A minibinder against the acyl carrier protein of Iodobacter

The starting design is a 90-residue minibinder of four helices, all of which reach its target, an acyl carrier protein from Iodobacter. Nothing here is measured: all structures and outcomes are computed predictions.

Target sequence: MSTNSRQESSIRALLAYCLGCDEQNISPEADLVNQLYADSLDLLDLAMALHDEFNIELTIDDMLKIKKVGDLYQVVQDKIGAETLSEQGAI

Starting binder sequence: PALSEEEVRELAQEVYEEHLEERAARRGGRGEARAARRRERRPSPRTRRLLERFYDEAYRKIREHADELSDDEIIFYAEIYYYILKVLSQ

The two are predicted to dock like this:
Amino acid sequence: MSTNSRQESSIRALLAYCLGCDEQNISPEADLVNQLYADSLDLLDLAMALHDEFNIELTIDDMLKIKKVGDLYQVVQDKIGAETLSEQGAI
Amino acid sequence: PALSEEEVRELAQEVYEEHLEERAARRGGRGEARAARRRERRPSPRTRRLLERFYDEAYRKIREHADELSDDEIIFYAEIYYYILKVLSQ
Repeated sequence: MSTNSRQESSIRALLAYCLGCDEQNISPEADLVNQLYADSLDLLDLAMALHDEFNIELTIDDMLKIKKVGDLYQVVQDKIGAETLSEQGAI
Repeated sequence: PALSEEEVRELAQEVYEEHLEERAARRGGRGEARAARRRERRPSPRTRRLLERFYDEAYRKIREHADELSDDEIIFYAEIYYYILKVLSQ
């Protein structure tokens, strides 16, 4: 299982927990608001969970860009990449 | 022109309270369970710094860009702002 697959599985589990939905029903094409019925406070909860799980810092602008689960995967992946490069370069 | 801090708070409170009832009506008990968990959370120092950053970001967007934001964006920022204001005031 690739690193991205593990990240996606962890993200899916956090999303299911935060939204109270079935992890099996979460596809990359699922719309967070219109299909999974996330509200702004659900997305805040998700951002806090992601911060704890992956040690990344989402912004509200990042959260507004996320419409589908696939977008969430991409934002998290980009943030992990940026955090890794910043930490390595800061020595 | 930018809103004052008091104007931002009043706007956000009105939006938050108006939409709290709509969300409860749409989600039933699911929304109440999530709200209860939020009320029980006490942020750690790390989580508090994240919330302060979200608070500042939402405040700035409302203060400086309210006329440019869509209704959905205003609701999003206002709810985040007001919720965090309540959490950090405790």

Arginines on the binder's first two helices, R23, R27, R34 and R38, face an acidic patch formed by the target's D39, D42 and D45. The binder's third and fourth helices lay mostly hydrophobic side chains, including L50, L51, F54, F76, I80 and I84, across the target's L44, M48, I60 and their neighbours. Each round makes a change to the binder and compares it with the reference, the best design up to that point.

Q: Is R37Q predicted to damage binding to the target?

A: It isn't; modelled binding is stable. The binder's R37, on helix 2, only grazes the target's Y17 and C18, and glutamine still grazes Y17. A charge with no acidic partner here probably has little to contribute. The starting design remains the reference.

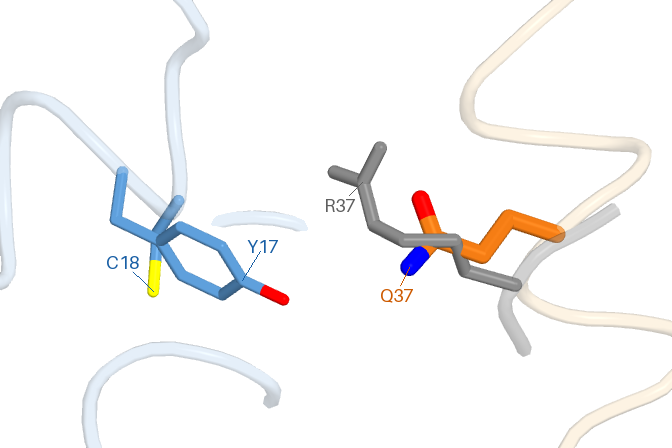
R37Q beside the target's Y17 and C18, with the old side chain gray, the new one orange and target residues blue. Each close-up shows one of several predicted models, with close polar atoms joined by dashes; the description keeps to bonds found in a majority of the models.

Q: What is the call on R34F: keep, cut or indifferent?

A: Indifferent; predicted binding is flat. The binder's R34, on helix 2, forms a salt bridge with the target's D42 and a hydrogen bond to the backbone of L19. Phenylalanine can form neither and makes only glancing contact. Meanwhile the binder's R26 picks up a hydrogen bond to the backbone of target Y37, which may offset the loss.

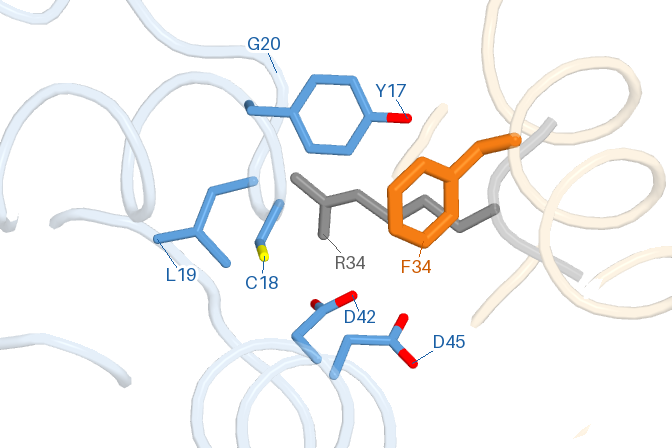
R34F with the target's Y17, C18, L19, G20, D42 and D45.

Q: Relative to the reference, is A58I modelled as a tighter or a looser binder?

A: Neither; predicted affinity matches the reference. On the binder's helix 3, alanine hardly reaches the target's I60, while isoleucine rests against it. But the binder's F76 loses its own contact with I60, so the change may simply trade one hydrophobic contact for another.

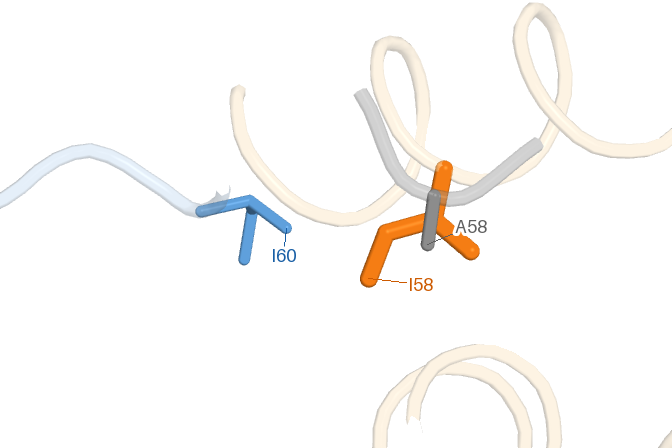
A58I next to the target's I60.

Q: Should we expect R30K to keep, gain or lose binding?

A: It is likely to keep it. The binder's R30, on helix 2, skims the target's L19, G20, L36 and Y37, and lysine skims G20 and C21. The positive charge stays, and neither side chain takes a firm hold.

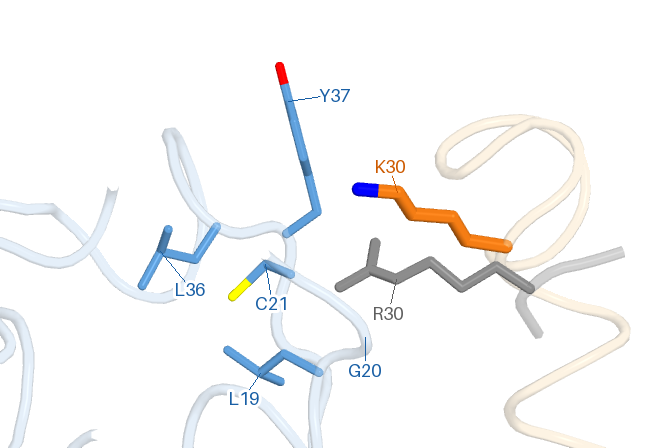
R30K near the target's L19, G20, C21, L36 and Y37.

Q: Is the F54I variant predicted to bind more tightly than the reference?

A: Yes, it binds more tightly in the model. The binder's F54, on helix 3, lies against the target's L44, A47, L58, T59 and I60. Isoleucine retains just L44 and I60. A wider reach is not always a better fit, and a plausible reading is that the smaller aliphatic side chain settles onto this hydrophobic surface more easily than a rigid ring. F54I is carried forward in the new reference.

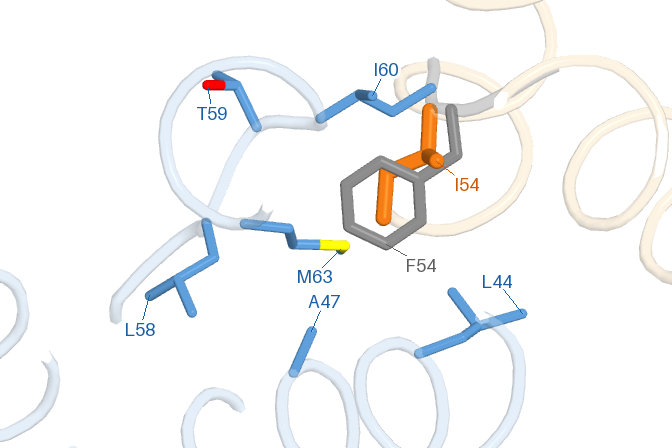
F54I among the target's L44, A47, L58, T59, I60 and M63.

Q: Does Y16P damage predicted binding?

A: It does; modelled binding suffers. In the current reference the binder's Y16, on helix 1, only brushes the target's L41, and proline has no lasting contact. So small a loss hardly explains the result. Proline lacks the backbone NH that a helix needs, so it may disturb the helix carrying the binder's R23 and R27. Tyrosine stays.

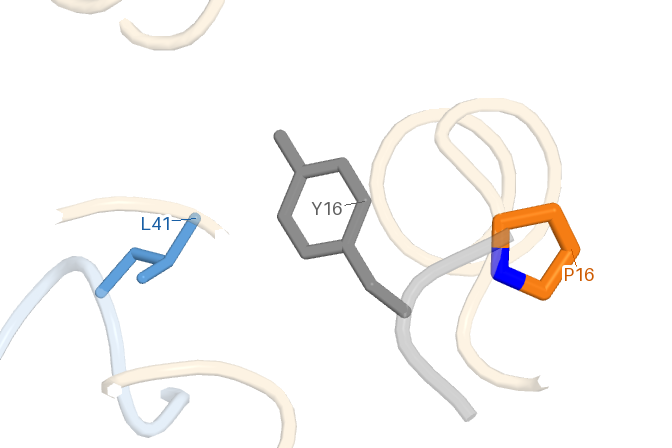
Y16P and the target's L41.

Q: Keep, cut or indifferent: how should we call R30P?

A: Indifferent; computed binding is level. Arginine and proline alike only graze the target's G20. Binder position 30 lies near the start of helix 2, where proline is generally easier to accommodate than in mid-helix, which may be why it is tolerated here.

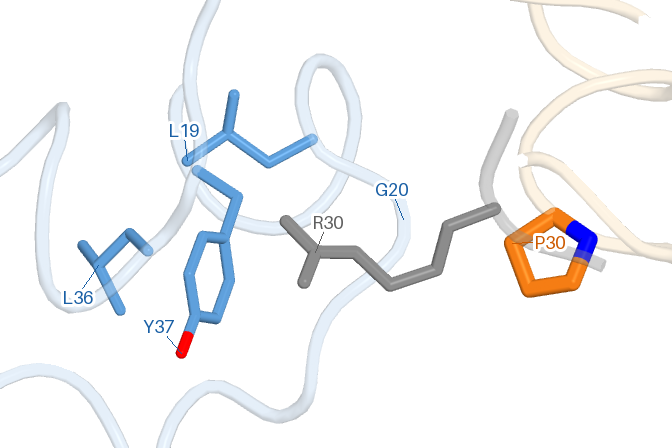
R30P near the target's L19, G20, L36 and Y37.

Q: Does R41N make for a tighter or a looser binder in the prediction?

A: Neither; expected affinity is that of the reference. The binder's R41, in a loop, forms a salt bridge with the target's D45, and the shorter, neutral asparagine has no stable contact. A bridge from a loop may be worth little when water competes for both charges.

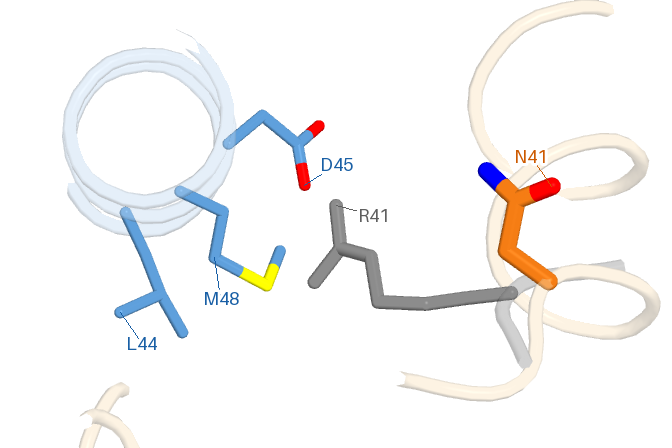
R41N with the target's L44, D45 and M48.

Q: Is Y16R expected to keep, gain or lose binding?

A: It is expected to keep it. Like proline, arginine gives up the faint contact between binder position 16 and the target's L41, but arginine is comfortable in a helix. This supports the inference that proline's cost comes from the backbone.

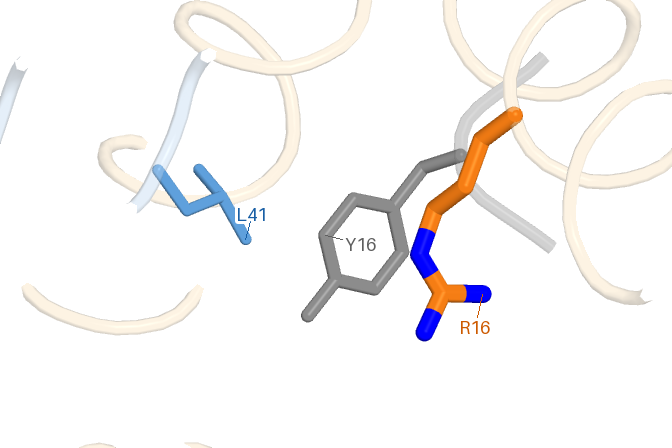
Y16R and the target's L41.

Q: Does R26I bind the target more tightly than the reference in the model?

A: No, predicted binding is essentially unchanged. The binder's R26, on helix 1, sits at the fringe of the target's Y37 and D39, and isoleucine holds on to neither. Merely being near an acidic residue does not seem to make an arginine useful.

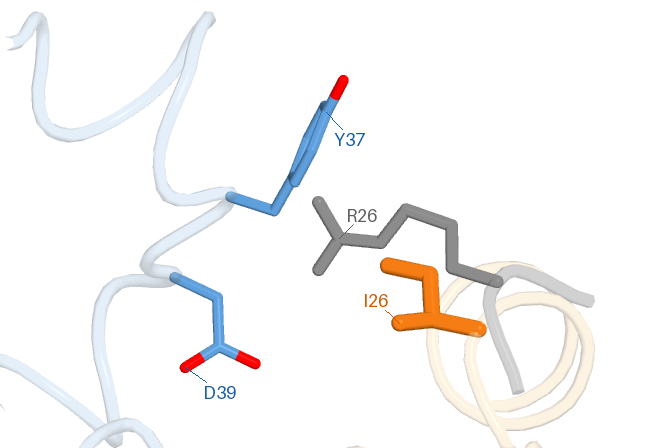
R26I beside the target's Y37 and D39.

Q: Would R46H be expected to harm binding?

A: It wouldn't; predicted binding holds steady. The binder's R46, on helix 3, leans on the target's H51 and hydrogen bonds to its side chain and backbone, as well as to N55. Histidine keeps the packing and the side-chain bond to H51, which appears to be enough.

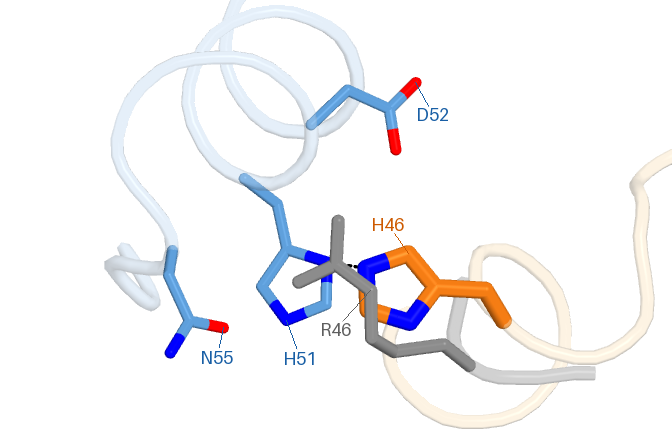
R46H with the target's H51, D52 and N55.

Q: What is the verdict on I84F: keep, cut or indifferent?

A: Cut; predicted binding worsens. The binder's I84, on helix 4, rests on the target's L44, whereas phenylalanine finds no settled contact. The binder's E57 also loses its hold on the target's T59 and the backbone of D61, and new hydrogen bonds elsewhere do not compensate. The ring probably cannot fit where isoleucine does, so matching hydrophobicity is not sufficient.

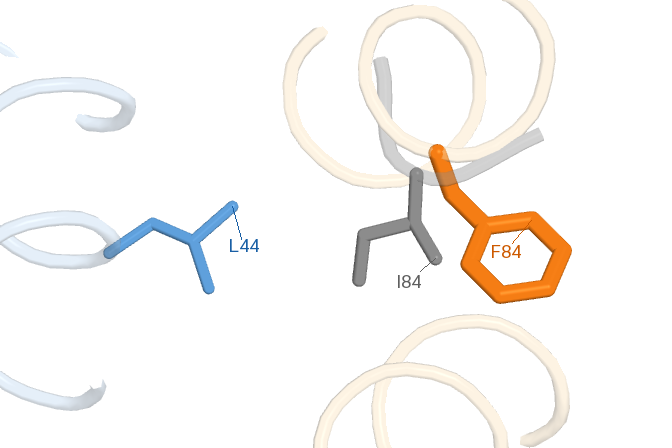
I84F and the target's L44.

Q: Against the reference, is R37A computed to be tighter or looser?

A: Neither; modelled affinity is about equal. The binder's R37 now lies against the target's Y17, and alanine gives up that contact. Together with the glutamine result, this suggests that the position adds little to the interface.

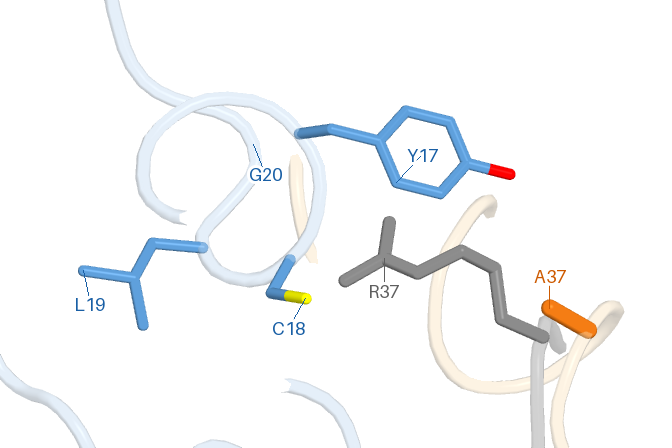
R37A near the target's Y17, C18, L19 and G20.

Q: Is F76V likely to keep, gain or lose binding?

A: It is predicted to gain binding. The binder's F76, on helix 4, spreads over the target's S40, L43, I60, M63 and L64, while valine retains only L64. Elsewhere, binder E73 comes to rest on target L64, binder L50 on target M48, and binder R27 bonds to the backbone of target Y37. Removing the ring may let the whole binder seat better. F76V joins F54I in the reference.

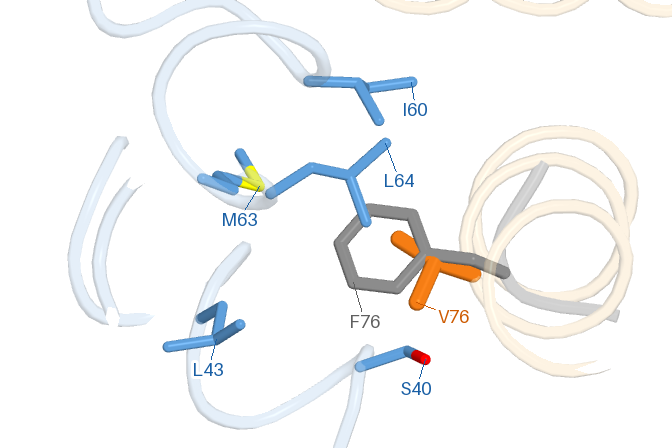
F76V among the target's S40, L43, I60, M63 and L64.

Q: Is L50R modelled to bind more tightly than the reference?

A: No; predicted binding is weaker. The binder's L50, on helix 3, packs against the target's M48, H51 and E57. Arginine keeps all of this, adding a salt bridge to target E57 and a hydrogen bond to the backbone of L58. However, the binder's R27 loses the target's Y37 and D42, and binder R41 leaves target M48. Partly burying a charge may cost more than the new bonds repay. Leucine stays.

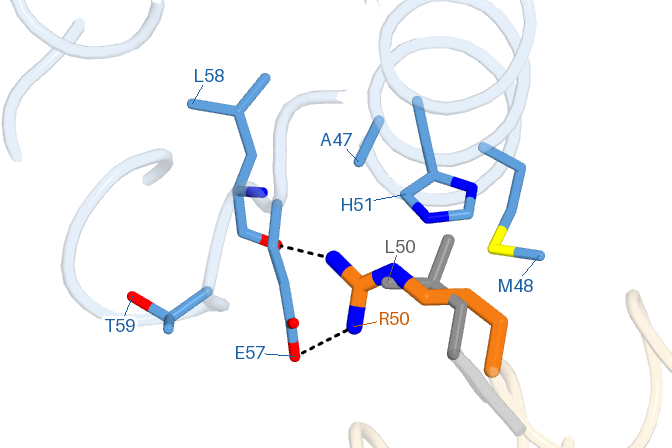
L50R with the target's A47, M48, H51, E57, L58 and T59.

Q: Does L50Y damage binding in the prediction?

A: It doesn't; computed binding is stable. Tyrosine exchanges the target's M48 for A47, stays against the target's H51 and E57, and also bonds to the backbone of L58, while the binder's R30 and R34 lose bonds elsewhere. Since a large, uncharged side chain is tolerated, charge is a likelier explanation than bulk for the arginine result.

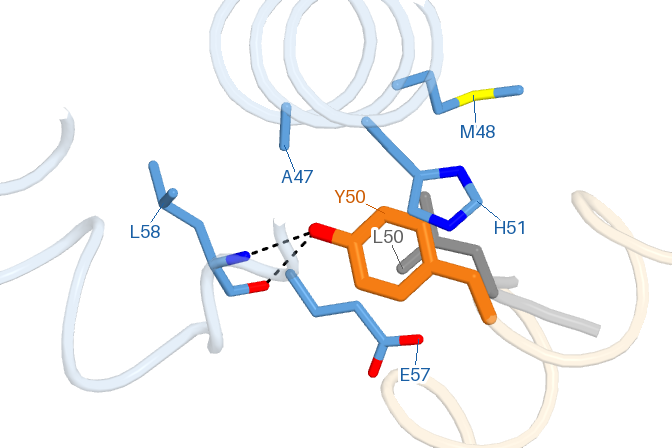
L50Y with the target's A47, M48, H51, E57 and L58.

Q: How do we call R23K: keep, cut or indifferent?

A: Indifferent; predicted binding is flat. The binder's R23, on helix 1, lies against the target's D39. Lysine does the same and forms a salt bridge with it. Both offer a positive charge to the acidic patch, so the new bridge may be only a small shift in geometry.

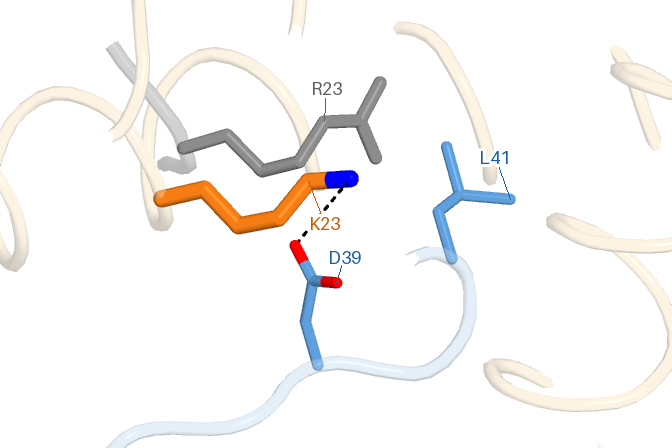
R23K beside the target's D39 and L41.

Q: Is I54L predicted to be a tighter or a looser binder than the reference?

A: Neither; modelled affinity matches it. The binder's I54 sits on the target's L44 and I60, whereas leucine moves over to T59. As the two do equally well with different contacts, the earlier gain at this position may owe more to shedding the ring than to any particular contact. Isoleucine stays.

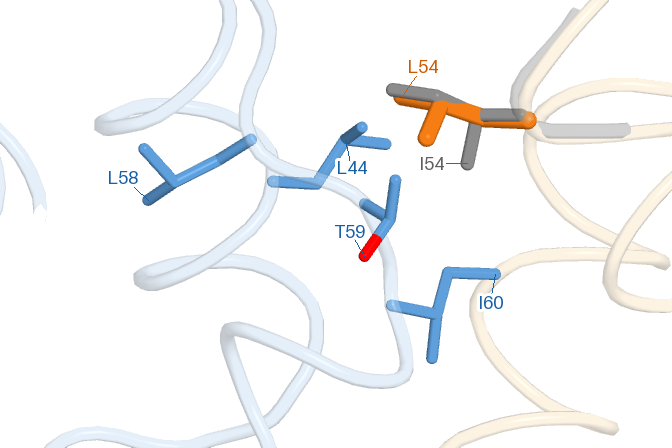
I54L among the target's L44, L58, T59 and I60.

The best design overall carries F54I and F76V and no other change. Its predicted binding is far better than that of the starting design, and its interface is modelled with confidence.

Final binder sequence: PALSEEEVRELAQEVYEEHLEERAARRGGRGEARAARRRERRPSPRTRRLLERIYDEAYRKIREHADELSDDEIIVYAEIYYYILKVLSQ

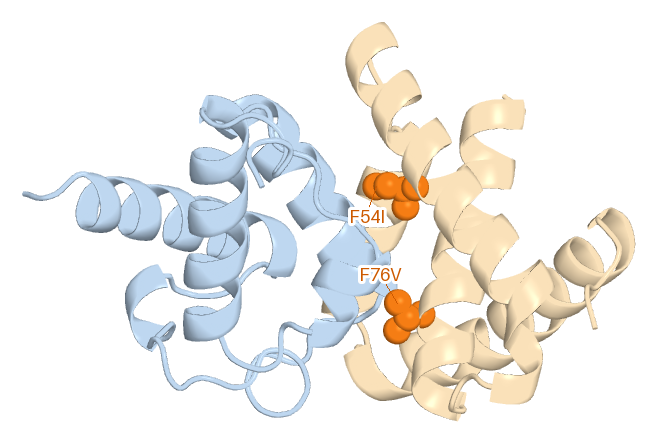
The final complex, with the target pale blue, the binder pale orange and the side chains changed from the start as orange spheres.

What does this target want from a binder? The predictions favor compact aliphatic side chains over its hydrophobic surface at L44, I60 and L64: isoleucine or leucine at binder position 54, valine at 76 and isoleucine at 84. Phenylalanine does worse at each of these. Binder position 50, near the target's M48 and H51, is best served by an uncharged residue such as leucine or tyrosine. The binder's L51, Y77, I80 and Y83 complete this surface, though no round tests them.

The modelled interface also sets positive charge against the target's D39, D42 and D45, with the binder's R27 and R38 forming salt bridges there, again untested. Binder positions 23, 26, 30, 34, 37, 41 and 46 each tolerate losing their arginine when changed singly. The predictions argue against rings at binder positions 54, 76 and 84, arginine at 50, and proline within the first helix at 16. Above all, they favor side chains that fit over side chains that simply touch more of the target.